# Reshaping a minibinder for orotidine-5'-phosphate decarboxylase

The starting design is an 83-residue minibinder that lays two strands and three helices against orotidine-5'-phosphate decarboxylase from a Chloroflexota bacterium. All structures and effects on binding here are computed, not measured.

Target: MDNTMRAYARALFQTLAMDAATVSPYLGGDSIEEFSRFEDRGVYVVCRSSNPGAEDLQHLDARGEPIFLHVAGLAEKLNRHGNIGLVVGATAPEAIADVRRASKLPFLIPGIGAQGGDLSGAVKAAWNGDRASALLSASRSIMFDRNPGRAAETLRTQINSVISTLTP

Starting binder: MPLFAIAFFGGELVFFFKFSEEELEELLTNEEAFDKFYEETSEALLNIANSVKDPELKKQILEKVERMKKNYEEYKRENPDKF

Co-folded model of the target and the binder:
Amino acid sequence: MDNTMRAYARALFQTLAMDAATVSPYLGGDSIEEFSRFEDRGVYVVCRSSNPGAEDLQHLDARGEPIFLHVAGLAEKLNRHGNIGLVVGATAPEAIADVRRASKLPFLIPGIGAQGGDLSGAVKAAWNGDRASALLSASRSIMFDRNPGRAAETLRTQINSVISTLTP
Amino acid sequence: MPLFAIAFFGGELVFFFKFSEEELEELLTNEEAFDKFYEETSEALLNIANSVKDPELKKQILEKVERMKKNYEEYKRENPDKF
């Protein structure tokens, strides 16, 4: 178990030169720590996703809270190096806000860019008072744009514009 | 097939990929898949860099491409028969 997760962490961070990885919480803290021991890399624990199958486990009640909030608590405990965050895959700002109320950790919010997500609402819901509150990711909307550099700069400008309304 | 993502907050550009364990295992055991991933990712990043106007953003992307090239060449040199 540890050797498999360690091999995957090395592959992602060293062989493939990734800056960050998403990891499942299902196998627990020791598997997550195989990734977070790479202190100069980001590790985003899957907390809440927006696919229909998310309701199979993530929303089950455990001791009065949905499991996705227990995942947020686990990630908080494991964040010894300051490099752990949470994947919050939600199209609605309210779903993002649910997790933000429980955790100050950085969020990774997939698929918000050009895919019709409410970018302003997502940034505001994820804001924890810090410019490092969240990462909003895009991939195909940038890579397959006729002008990918402009697409990337447009997204960056849009995000920074919303952030400017939240800072003094 | 493999998806890389560019993420922004506060003007920083972060590169990451979401892989299933199956996809990651395929990349680590199939030289053609590994070569294709490197080539497609490098091309995509270069296409972005070539059309970016902000010189600091362009520099960040090009530095990432250079790091990927070094890692790719080192991996191929150290593992000539792994696949």

The binder's first strand and the following loop form backbone hydrogen bonds with target Ala138 and Leu136, while its second strand pairs with target Asp19. Its helices cover two largely hydrophobic target patches, one from Tyr8 to Leu16 and one around Ile142, Met143 and Pro148. Each round makes substitutions in the best design so far.

## Round 1: F16V+S20N

Q: Is F16V+S20N predicted to be affinity-enhancing, affinity-reducing or affinity-neutral?

A: Strongly affinity-enhancing in the model, and both substitutions carry forward. In the second strand, binder Phe16 reaches target Ala20, Leu108 and Ser137, whereas Val16 rests against Ala20 and Ala21. Binder Phe19 gains target Met5 and Tyr8, plus backbone pairing with Thr22. Loop position 20 of the binder has no steady contact either way. Strand-favoring valine may seat the strand better, but its effect is not isolated.

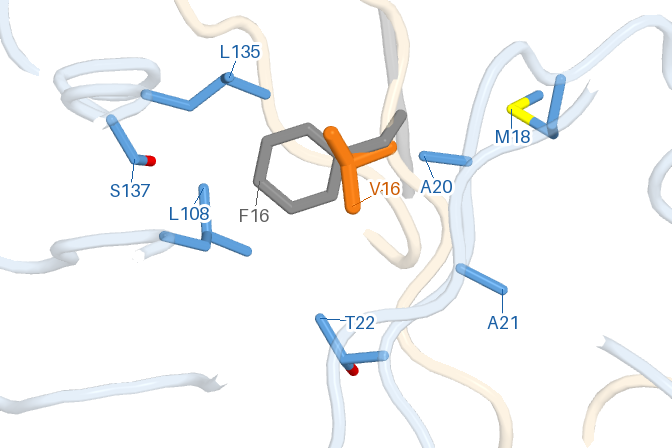
F16V, with the old side chain gray, the new one orange, and target residues including Ala20, Ala21 and Leu108 blue. In every panel, a dashed line is a polar contact in that particular model; the discussion ignores those that don't recur across predictions.

## Round 2: I6A+Y75W

Q: Which prediction fits I6A+Y75W: beneficial, detrimental or neutral?

A: Highly detrimental, so the pair is dropped. In the first strand, binder Ile6 contacts target Met143 and hydrogen-bonds through its backbone to Ala138 and Ser139; Ala6 only grazes target Leu136. In the third helix, binder Trp75 keeps tyrosine's contact with target Thr15. A lost strand anchor is the likelier cause, though tryptophan may contribute.

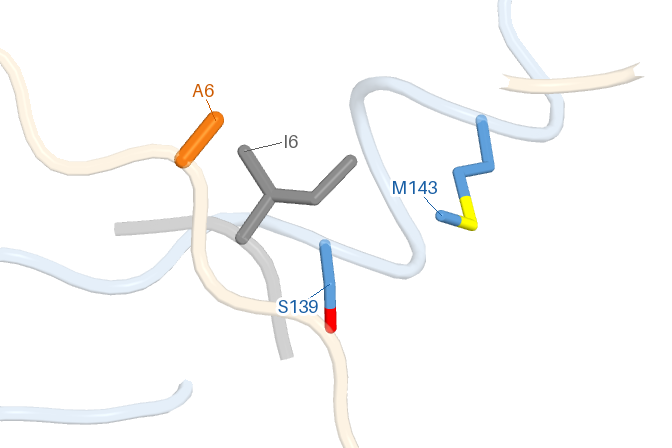
I6A beside target Ser139 and Met143.

## Round 3: L24A

Q: Where is L24A predicted to land relative to the best design so far?

A: Far below it, so leucine stays. In the first helix, binder Leu24 bridges target Tyr8 and Leu12, but alanine reaches only Tyr8. Binder Phe19 also loses target Met5 and its backbone pairing with Thr22, although another hydrogen bond to Thr22 appears. The shorter side chain probably leaves a hydrophobic gap.

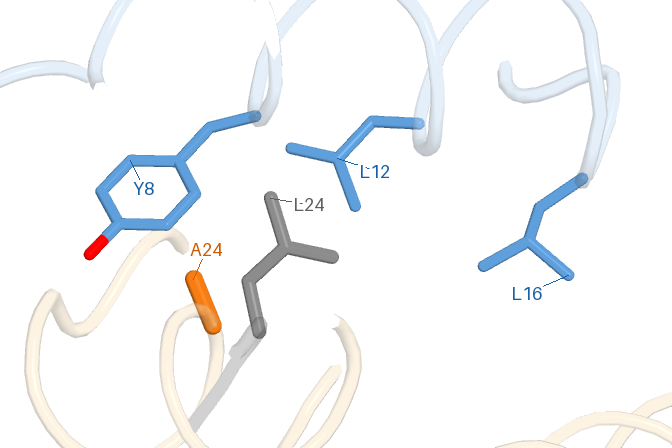
L24A with target Tyr8, Leu12 and Leu16.

## Round 4: P2L+M68T

Q: Does P2L+M68T enhance predicted binding?

A: No, it reduces predicted binding and is discarded. Near the binder's N-terminus, position 2 moves from target Met143 to Phe144. In the third helix, Thr68 gives up methionine's faint contact with target Leu16 and Ala17. Binder Phe19 also loses its pairing with target Thr22. Either substitution could be responsible.

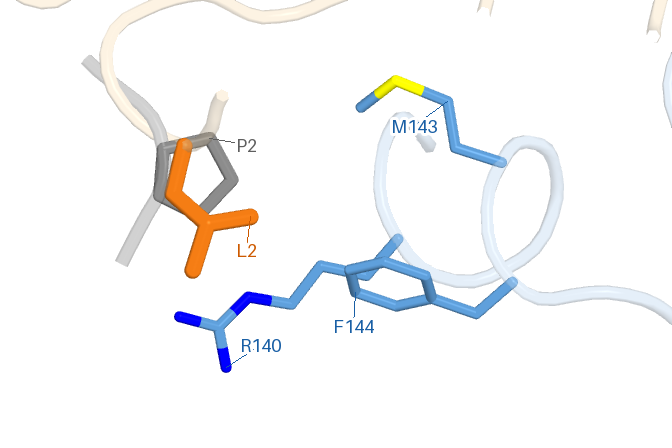
P2L near target Arg140, Met143 and Phe144.

## Round 5: G10D+S51T

Q: Does G10D+S51T count as raising, lowering or preserving computed affinity?

A: Roughly preserving it, and neither substitution is kept. Binder loop residue Asp10 forms a salt bridge with target Arg131, which glycine only brushes. In the second helix, Thr51 keeps serine's hydrogen bond to target Gly149 but loses that to Asn147. Binder Val14 and Phe15 also shed contacts, so gains and losses may cancel.

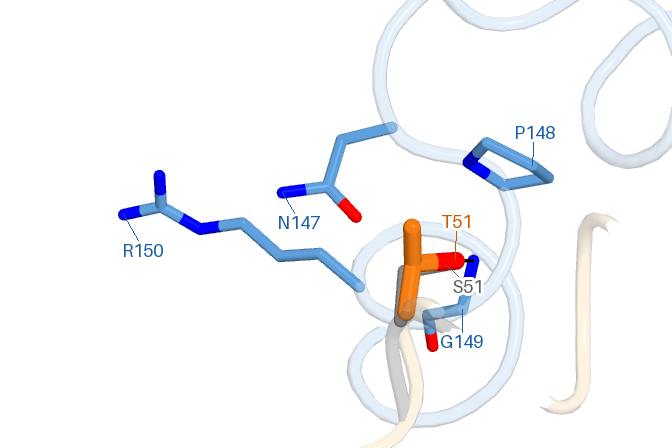
S51T beside target Asn147 and Gly149.

## Round 6: I48L

Q: Is I48L modelled as beneficial, detrimental or neutral?

A: Detrimental, and it is set aside. Binder Ile48, in the second helix, fits against target Ile142 and Pro148; leucine retains only Pro148. Nearby, binder Ser51 loses its hydrogen bond to target Asn147. Since the two side chains are equal in size, branching seems to matter.

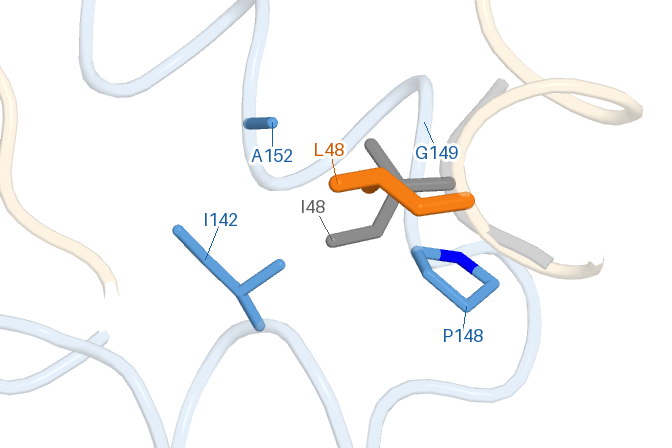
I48L with target Ile142 and Pro148.

## Round 7: I48M

Q: Where does the prediction place I48M against the best design so far?

A: Below it, so isoleucine remains. Binder Met48 likewise touches target Pro148 and misses Ile142. Neither leucine nor flexible methionine reproduces the fit, suggesting that this spot suits isoleucine's branch close to the backbone.

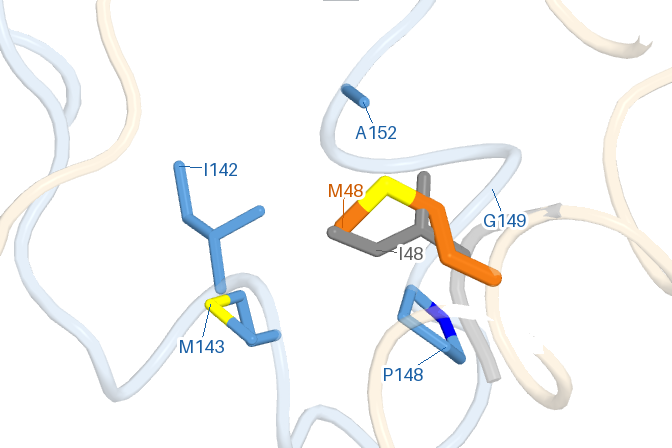
I48M among target Ile142, Met143 and Pro148.

## Round 8: F15L

Q: Is F15L expected to enhance binding?

A: Yes, predicted binding improves, and F15L carries forward. In the second strand, binder Leu15 preserves contact with target Met18 and backbone pairing with Asp19 and Ala20, but no longer leans against Asp19. Binder Leu57 gains target Arg156, and binder Met68 gains target Ala17. A smaller hydrophobic residue may let the surrounding binder settle closer.

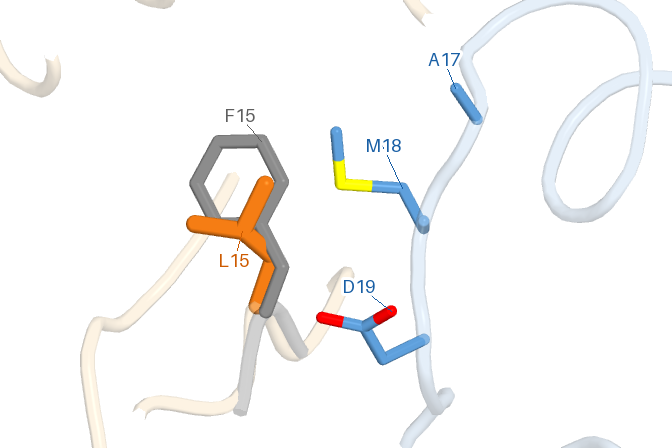
F15L beside target Ala17, Met18 and Asp19.

## Round 9: F4L+Y72F

Q: Is the computed effect of F4L+Y72F affinity-enhancing, affinity-reducing or affinity-neutral?

A: Affinity-enhancing by prediction, and both are kept. The binder's first strand shifts register. Where Phe4 simply touches target Met143, Leu4 also takes over the backbone hydrogen bonds to target Ala138 and Ser139 from binder Ile6, which now pairs with target Leu136. In the third helix, Phe72 trades tyrosine's glancing contact with target Thr15 for a nonpolar one with Leu16. Both changes plausibly help, but this round cannot separate them.

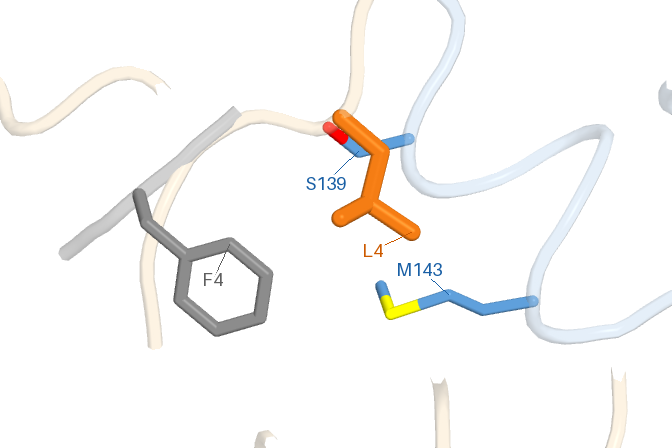
F4L near target Ser139 and Met143, with the old binder laid onto the new pose.

## Round 10: F17P+A44F

Q: Which label does the model give F17P+A44F: beneficial, detrimental or neutral?

A: Detrimental, so both are dropped. In the second strand, binder Pro17 keeps target Leu12 and Met18 but loses Leu16 and phenylalanine's backbone pairing with Ala20 and Thr22. In the second helix, Phe44 adds target Ile142 and Pro148 to alanine's contact with Met143. Proline lacks a backbone NH, and the broken pairing may outweigh the added packing.

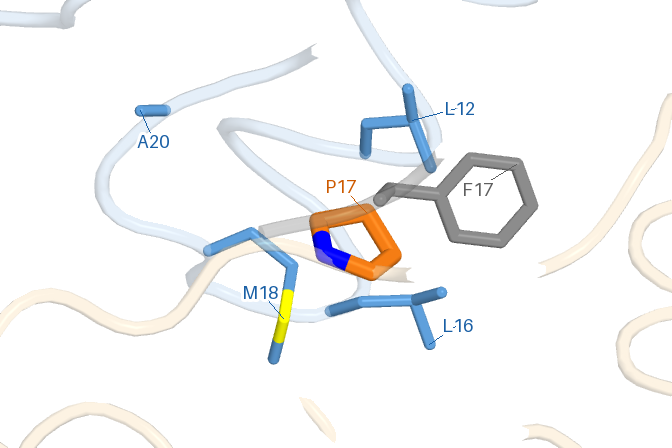
F17P with target Leu12, Leu16, Met18 and Ala20.

## Round 11: E21A

Q: Where is E21A expected to stand relative to the best design so far?

A: About on par, and it is not adopted. In the first helix, binder Ala21 still touches target Tyr8 but lacks glutamate's hydrogen bond to it. That bond appears dispensable, perhaps because water can replace it.

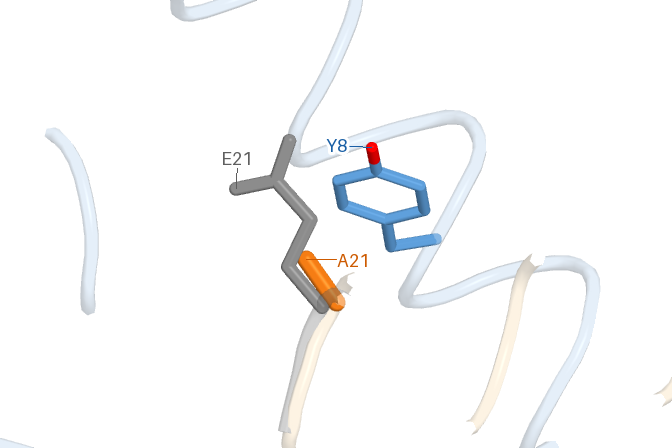
E21A beside target Tyr8.

## Round 12: L4T

Q: Does L4T strengthen modelled binding?

A: No, modelled binding weakens, so leucine stays. Binder Thr4 has no lasting hold on the target, giving up Ala138, Ser139 and Met143. The strand slips back, with binder Ile6 pairing with target Ala138 instead of Leu136. This suggests that leucine holds the shifted register better than smaller, polar threonine.

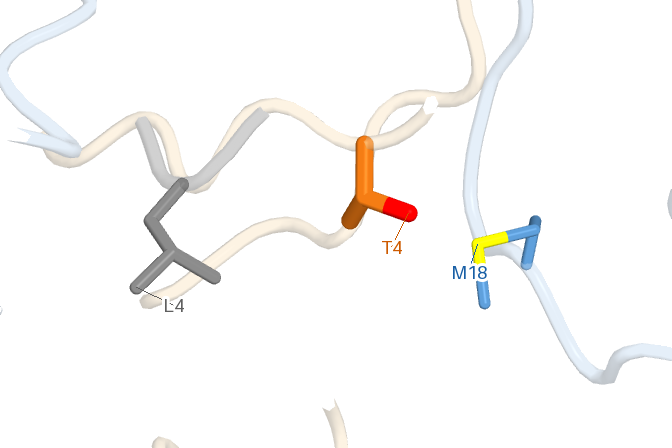
L4T near target Met18, with the old binder laid onto the new pose.

## Round 13: I6L

Q: Is I6L predicted to raise, lower or preserve affinity?

A: Predicted affinity is about the same, and isoleucine is retained. Binder Leu6 maintains backbone pairing with target Leu136 and contact with Ile142 and Leu155, exchanging Arg156 and Ile159 for Ala152. This hydrophobic patch apparently accepts either branching pattern.

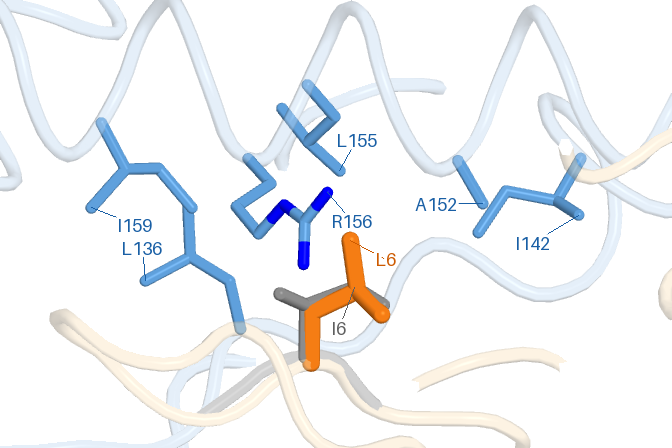
I6L among target Leu136, Ile142, Ala152 and Leu155.

## Round 14: V16A+F19W

Q: Is the prediction for V16A+F19W beneficial, detrimental or neutral?

A: Detrimental, and the pair is discarded. Binder Ala16 keeps target Ala20 but loses Ala21. In the following loop, Trp19 retains target Tyr8, Leu12 and Phe35 but loses Met5 and the backbone pairing with Thr22. Alanine may be too small, tryptophan too bulky, or both.

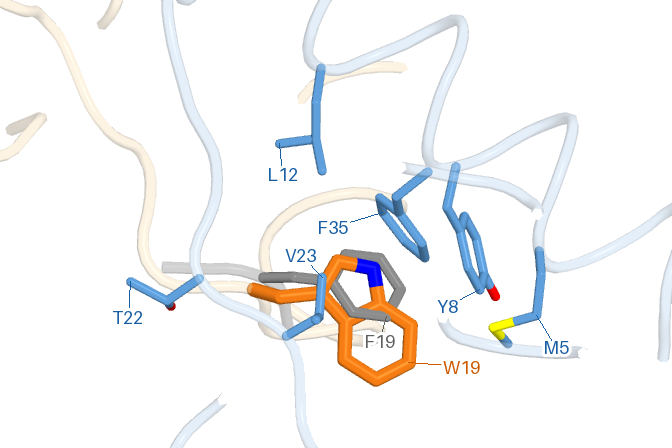
F19W with target Met5, Tyr8, Leu12, Thr22 and Phe35.

## Round 15: S51T

Q: Where does the model put S51T alone against the best design so far?

A: About level, so serine stays. This time binder Thr51 keeps the hydrogen bonds to both target Asn147 and the Gly149 backbone, and also nestles against Asn147. The shared hydroxyl probably does the work, with little benefit from the added methyl.

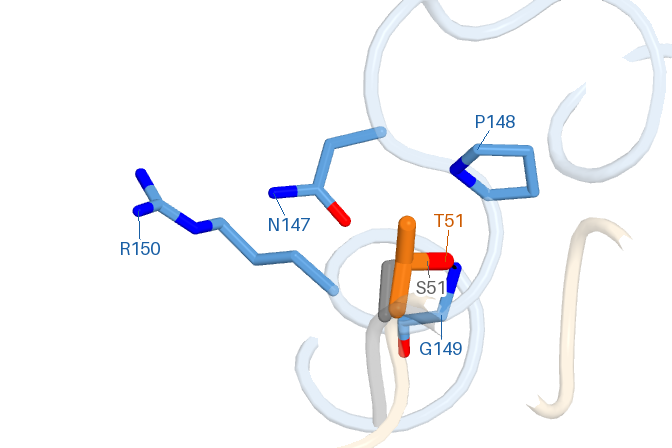
S51T with target Asn147, Pro148 and Gly149.

## The resulting design

The overall best design comes from round 9 and carries F4L+F15L+F16V+S20N+Y72F. It is predicted to bind far better than the start, with a confidently modelled interface.

Final binder: MPLLAIAFFGGELVLVFKFNEEELEELLTNEEAFDKFYEETSEALLNIANSVKDPELKKQILEKVERMKKNFEEYKRENPDKF

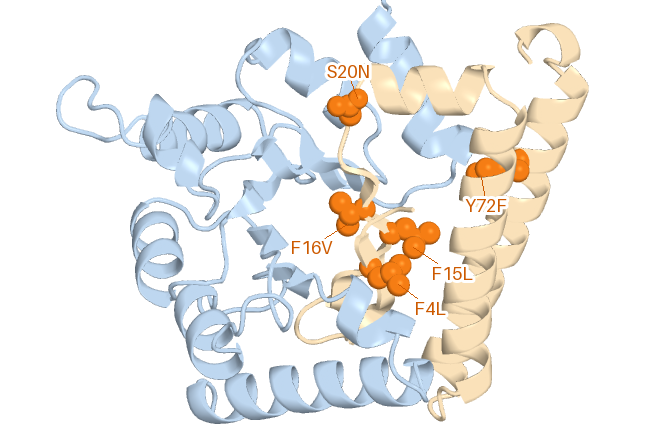
The final complex, with the target pale blue, the binder pale orange and side chains that differ from the start as orange spheres.

## What this target wants

The predictions favor backbone pairing along two target segments. Binder Leu4, Ile6 and Phe8 pair with target Ala138, Leu136 and Ala134, while binder Leu15, Phe17 and Phe19 pair along target Asp19 to Thr22. Medium-sized aliphatic side chains suit the binder's strands: leucine at 4 and 15, isoleucine or leucine at 6, and probably valine at 16, which is only tested alongside other changes.

Close hydrophobic fit supports this pairing. The models favor binder Leu24 against target Tyr8 and Leu12, next to binder Phe19, and binder Ile48 against target Ile142 and Pro148. The polar sites tested are more forgiving: binder position 51 accepts serine or threonine, and 21 accepts glutamate or alanine.

The predictions argue against alanine at binder position 24, threonine at 4, and leucine or methionine at 48. Less certainly, because they come from paired substitutions, they also discourage alanine at 6 or 16, proline at 17 and tryptophan at 19.